Side-chain changes in an antibody Fv against a Demequina protein

The starting design was an antibody Fv, modelled with loops from both chains lying across a largely helical face of its target. That target was a protein-tyrosine-phosphatase-like N-terminal domain-containing protein from Demequina, or possibly one domain of it.

The target sequence: MTLAPANGYDREAHPEHVERALVDAIDHLAEHFPEFERDEVARVVRHSYASLSRRAHVHQHLVTLAEHSAWQHLHDLRALEARAAKG

The starting design: VH: QVQLVQSGAEVKKPGSSVKVSCKASGGDIESLIIHWVRQAPGQGLEWMGGIALSFGVADYNQRFKGRVTITADESTSTAYMELSSLRSEDTAVYYCARFDFEESDDPGSGYWGQGTLVTVSS VL: DIVMTQTPLSLSVTPGQPASISCRSSQSVLRSDGVNSLHWYLQKPGQSPQLLIYFGSIRASGVPDRFSGSGSGTDFTLKISRVEAEDVGVYYCMQRLETPHTFGQGTKLEIK

Every structure here was predicted, and every outcome came from comparing computed interfaces, with nothing measured. Residues are numbered sequentially along each chain, not by an antibody scheme.

Heavy-chain I33 rested against target H73, L77 and L80, and heavy-chain D59 paired with target R83, while CDR-H3 reached toward target S51 and R55. The light chain covered the stretch from target L65 to D76, where light-chain R96 formed a salt bridge. This design served as the first parent sequence, meaning the best so far, on which each new change was made.

Round one tried light-chain G34F, and the predicted grip on the target loosened. This CDR-L1 glycine had no steady contact to lose, and the variant could not be placed reliably. The loop may have needed glycine's flexibility or small size.

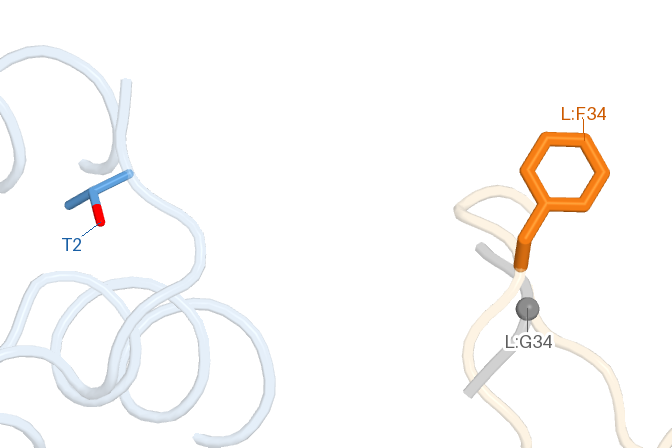
Light-chain G34F is shown near target T2, with the old side chain gray, the new one orange and the target's residues blue. In every panel, a dashed line is a polar contact in that particular model; a bond that most other predictions lack is treated as absent in the text.

After light-chain S61W in round two, the computed affinity was about the same. Tryptophan kept the serine's hydrogen bond to the backbone of target R55 and also leaned against that residue, but the added contact brought no clear benefit.

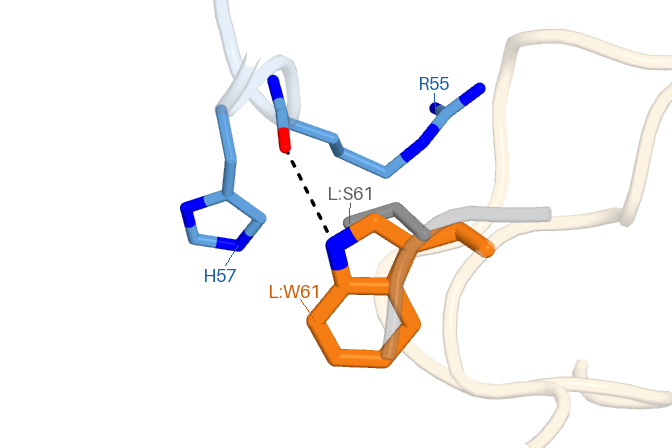
Light-chain S61W is shown with target R55 and H57.

Following heavy-chain D59W in round three, the Fv was expected to bind less tightly. The CDR-H2 aspartate had lain against target R83 in a salt bridge. The variant's placement was uncertain, but a bulky, neutral ring could not supply that charge pairing, which may explain the loss.

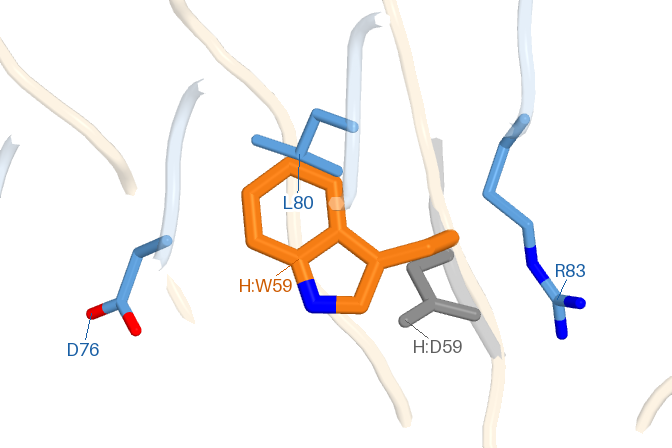
Heavy-chain D59W is laid onto the parent's pose beside target D76, L80 and R83.

Round four combined heavy-chain I33G + light-chain R31F + G34I + L97N. In terms of predicted binding, this was a step backward, with no dependable pose. Glycine removed the hydrophobic side chain that met target H73, L77 and L80, and phenylalanine replaced an arginine hydrogen-bonded to target Q72 and the H68 backbone. Either might have mattered, but neither was tested alone.

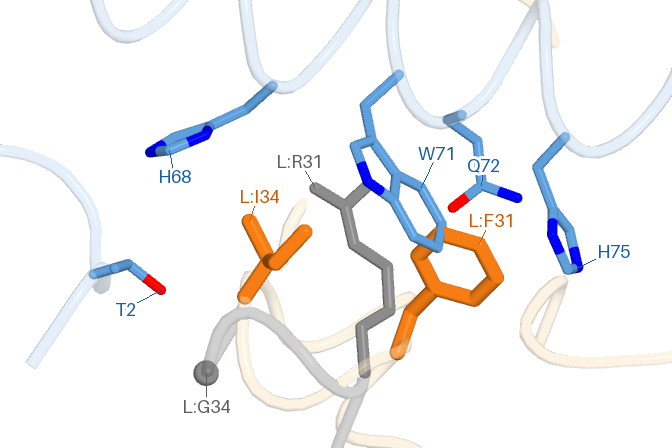
Light-chain R31F + G34I are laid onto the parent's pose near target T2, H68, W71, Q72 and H75.

With heavy-chain V57M in round five, the modelled grip neither tightened nor loosened appreciably. The CDR-H2 valine had touched target R83 and A84, whereas methionine touched E81 and A84, apparently an even trade.

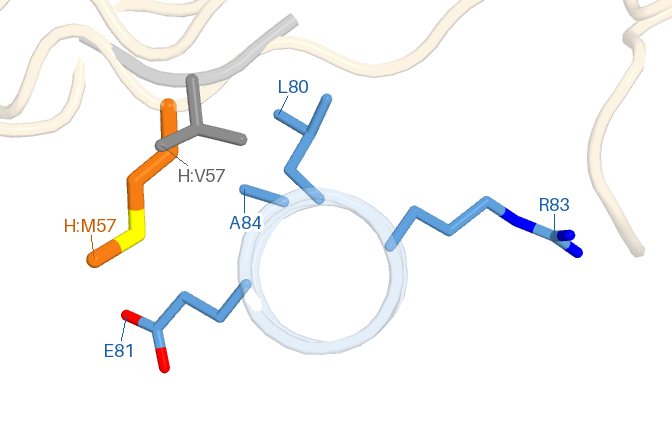
Heavy-chain V57M is shown with target L80, E81, R83 and A84.

After heavy-chain A58W + D100L + light-chain N36Y + Y54G in round six, the predicted affinity was lower. Of the original residues, only the framework tyrosine had made substantial contact, against target L65. Losing it may have hurt, as may the added bulk elsewhere, but the complex was too uncertain to tell. The starting design remained the parent sequence.

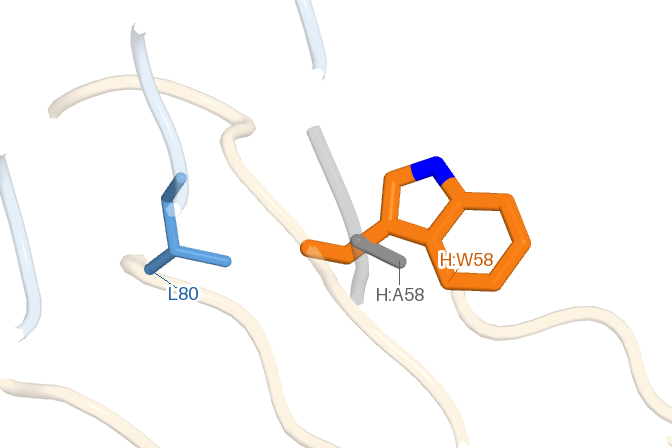
Heavy-chain A58W is laid onto the parent's pose next to target L80.

Following heavy-chain F101P in round seven, the Fv was predicted to bind far more tightly. Proline kept this CDR-H3 position's contact with target S69 and added L52. Nearby, heavy-chain E103 gained a backbone-to-backbone hydrogen bond with target S51, and heavy-chain D100 gained a hydrogen bond to target H73, though it also came close to the like charge of target D76. Proline restricts the backbone, so it plausibly held the loop in a shape that suited its neighbours. This variant became the parent sequence.

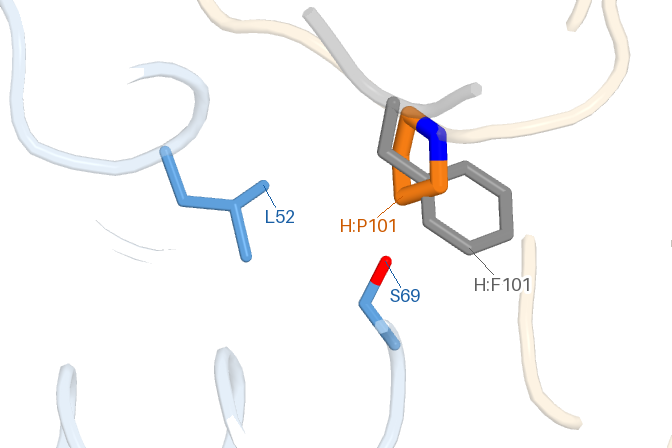
Heavy-chain F101P is shown with target L52 and S69.

Round eight brought heavy-chain F55K, which in terms of computed binding was an improvement. Like phenylalanine, lysine lay against target L77, but it also formed salt bridges with target E40 and E81. A long hydrocarbon stem with a positive tip seemed well matched to a hydrophobic spot bordered by acids. Heavy-chain I33 and D59 also picked up contact with target L80, and the change was carried forward.

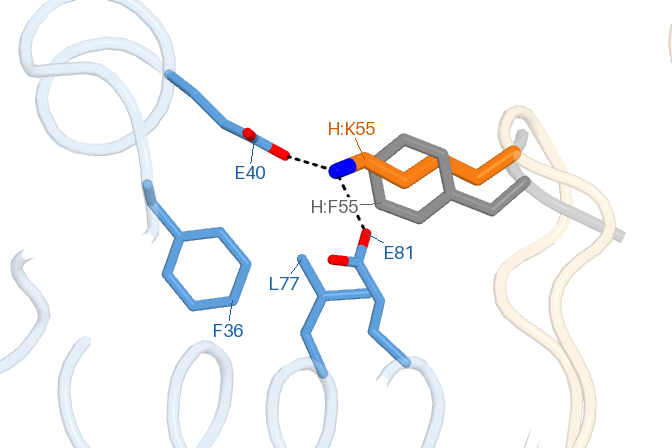
Heavy-chain F55K is shown among target F36, E40, L77 and E81.

Round nine tried heavy-chain I33N + D59W + light-chain D33V + T99F, and the predicted grip loosened sharply. No reliable pose emerged. The set repeated the tryptophan that had fared poorly alone and put a polar side chain where isoleucine had met target L77 and L80. Both were plausible causes, though the light-chain changes, near target W71 and R83, could have contributed.

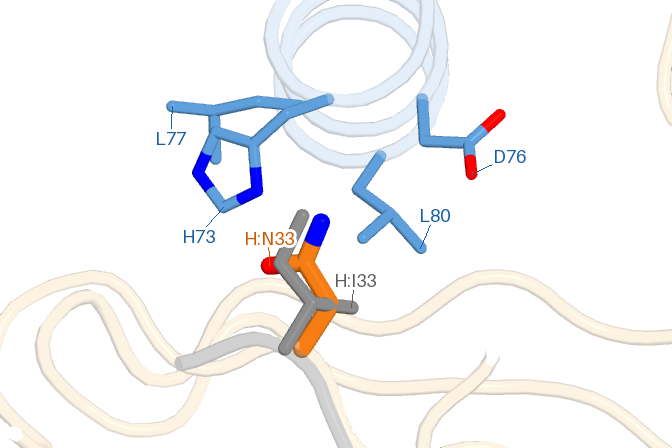
Heavy-chain I33N is shown with target H73, D76, L77 and L80.

After heavy-chain I33V + D105L + light-chain R31K + I58L in round ten, the computed affinity was much lower, and the binding arrangement was unresolved. Heavy-chain D105 and light-chain I58 had made little or no contact in the parent sequence. Suspicion therefore fell on valine's shorter reach toward the target leucines and on the loss of arginine's flat tip beside target H68 and W71, although the effects could not be separated.

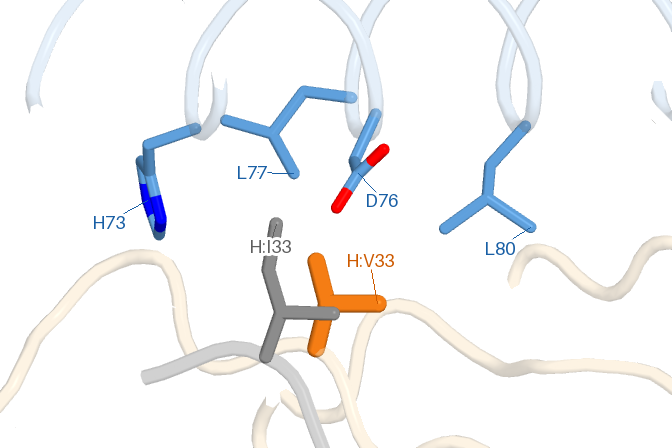
Heavy-chain I33V is shown with target H73, D76, L77 and L80.

Following light-chain D33N in round eleven, the Fv was expected to bind less tightly. The CDR-L1 aspartate had rested on target W71, while asparagine only grazed H68 and W71. As the two side chains are similar in size, the charge may have helped position the loop.

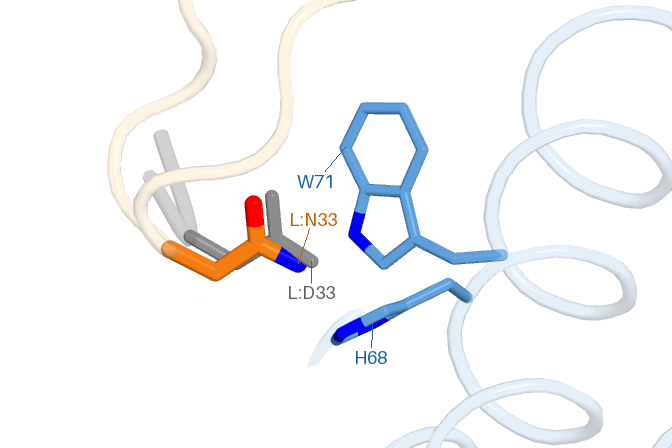
Light-chain D33N is shown with target H68 and W71.

In round twelve, heavy-chain H35K was neither a clear gain nor a loss in predicted binding. Histidine had only brushed target D76. Lysine formed a salt bridge with it, and the close approach of heavy-chain D100 to that acid disappeared. Perhaps the cost of burying lysine's charge offset these gains. The histidine stayed.

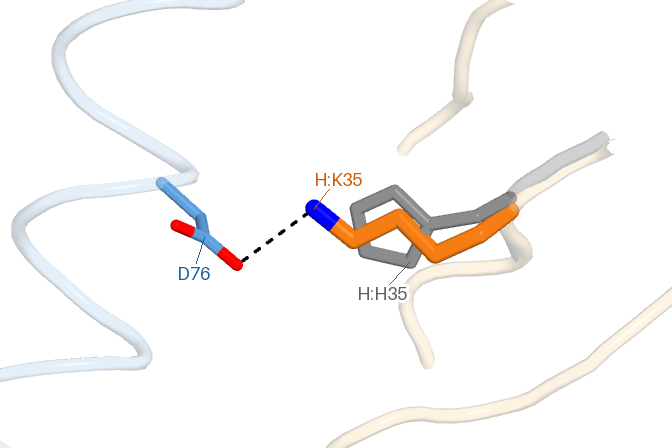
Heavy-chain H35K is shown beside target D76.

With heavy-chain D28E in round thirteen, the modelled grip hardly changed. The longer acid still lay against target H47 but lost the hydrogen bond to it, suggesting that this bond mattered little. The parent sequence stood.

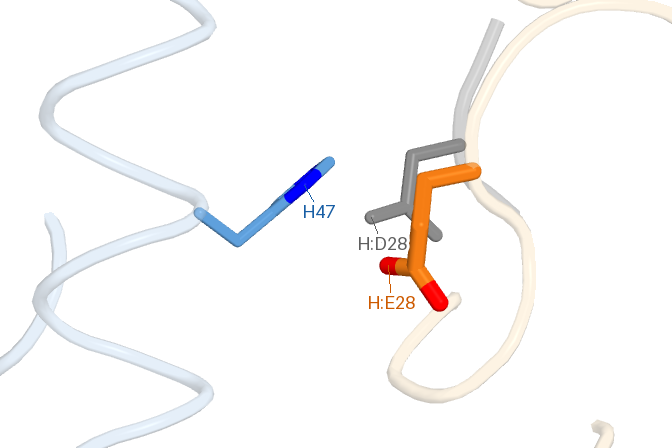
Heavy-chain D28E is shown beside target H47.

After heavy-chain S31F + E103D + S104D + light-chain H101Y in round fourteen, the predicted affinity was higher. In CDR-H1, phenylalanine gave up the serine's backbone hydrogen bond to target H73 and settled against target R43, V44 and H47. Heavy-chain E30 gained contact with target R43, while heavy-chain D28 lost target H47 and heavy-chain I33 lost target L80.

In CDR-H3, heavy-chain D103 kept the glutamate's contacts with target S51, L52 and R54, adding packing and a salt bridge with target R55 and hydrogen bonds to the R55 and A56 backbone. Heavy-chain D104 simply retained a backbone hydrogen bond to target R55. Light-chain Y101 pressed against target D76 and hydrogen-bonded to it, where histidine had scarcely reached. No single change could be credited, and all four entered the parent sequence.

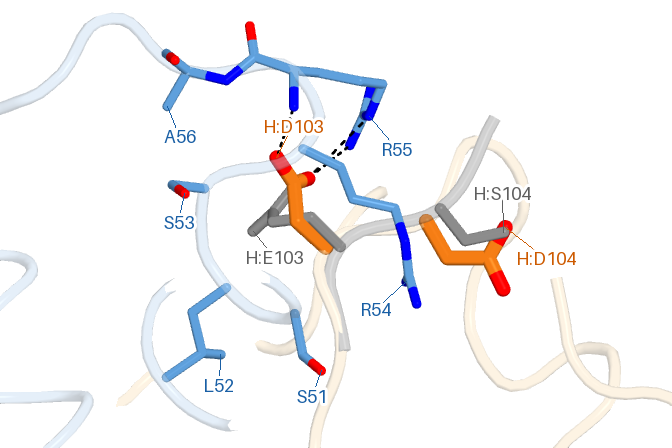
Heavy-chain E103D + S104D are shown along target S51 through A56.

Following light-chain V35H in round fifteen, the Fv was predicted to bind less tightly. Histidine preserved the valine's packing against target H68 and even added a hydrogen bond to it, so the contacts did not explain the result.

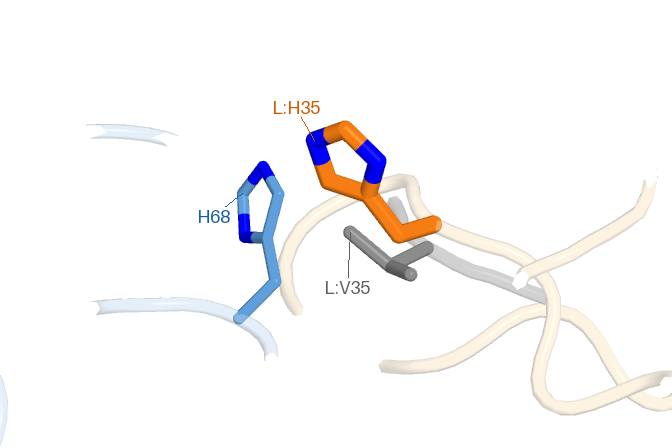
Light-chain V35H is shown beside target H68.

In round sixteen, light-chain F55N was a step backward in computed binding. The CDR-L2 ring had spanned target L65, H68, S69 and Q72, whereas asparagine merely skimmed H68. Light-chain Y54 also lost target L65, and heavy-chain E102 lost its salt bridge with target R54. The broad aromatic surface probably helped seat the Fv on this helix.

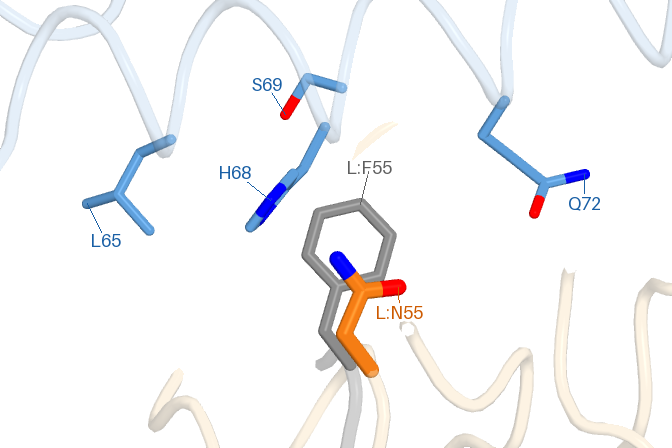
Light-chain F55N is shown with target L65, H68, S69 and Q72.

With heavy-chain D105N in round seventeen, the predicted grip stayed about the same. The salt bridge to target R55 disappeared, but heavy-chain D104 formed one with target R54, possibly compensating. The change was not kept.

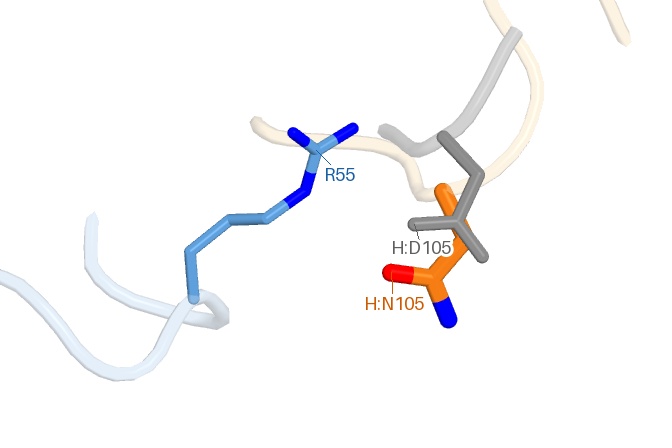
Heavy-chain D105N is shown beside target R55.

The best design overall came from round fourteen and was predicted to bind far better than the start, with a confidently modelled interface. It carried heavy-chain S31F + F55K + F101P + E103D + S104D + light-chain H101Y.

Its sequence: VH: QVQLVQSGAEVKKPGSSVKVSCKASGGDIEFLIIHWVRQAPGQGLEWMGGIALSKGVADYNQRFKGRVTITADESTSTAYMELSSLRSEDTAVYYCARFDPEDDDDPGSGYWGQGTLVTVSS VL: DIVMTQTPLSLSVTPGQPASISCRSSQSVLRSDGVNSLHWYLQKPGQSPQLLIYFGSIRASGVPDRFSGSGSGTDFTLKISRVEAEDVGVYYCMQRLETPYTFGQGTKLEIK

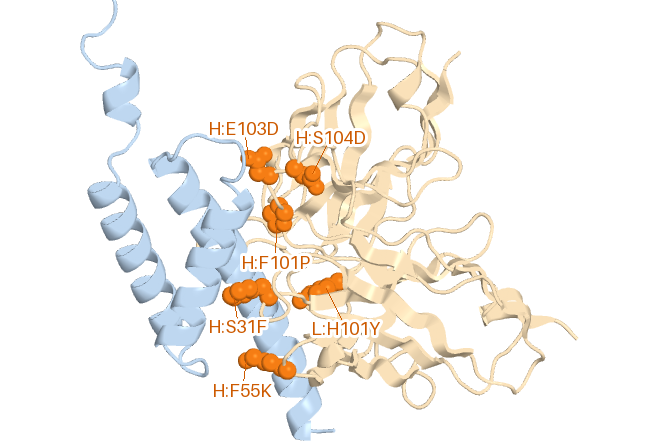
The whole final complex is shown with the target pale blue, the binder pale orange and the side chains that differ from the start as orange spheres.

So what did this target want from a binder? The predictions most strongly favored proline at heavy-chain 101, in an acidic CDR-H3 running along target S51 to A56. They also favored lysine at heavy-chain 55, reaching target E40 and E81. Heavy-chain F31, D103 and D104 and light-chain Y101 were favored as a group, offering aromatic packing near target V44, negative charge by target R55 and a hydrogen bond to target D76.

The predictions also favored keeping an acid at heavy-chain 59 opposite target R83, an aromatic ring at light-chain 55 over target L65 to Q72, and light-chain D33, G34 and V35 in the loop beside target H68 and W71. Hydrophobic heavy-chain I33 and basic light-chain R31 looked worth preserving too, though they were changed only in combinations. The things to avoid were bulk at light-chain 34 or heavy-chain 59, a small polar residue at light-chain 55, and the assumption that an extra hydrogen bond or salt bridge would by itself improve predicted binding.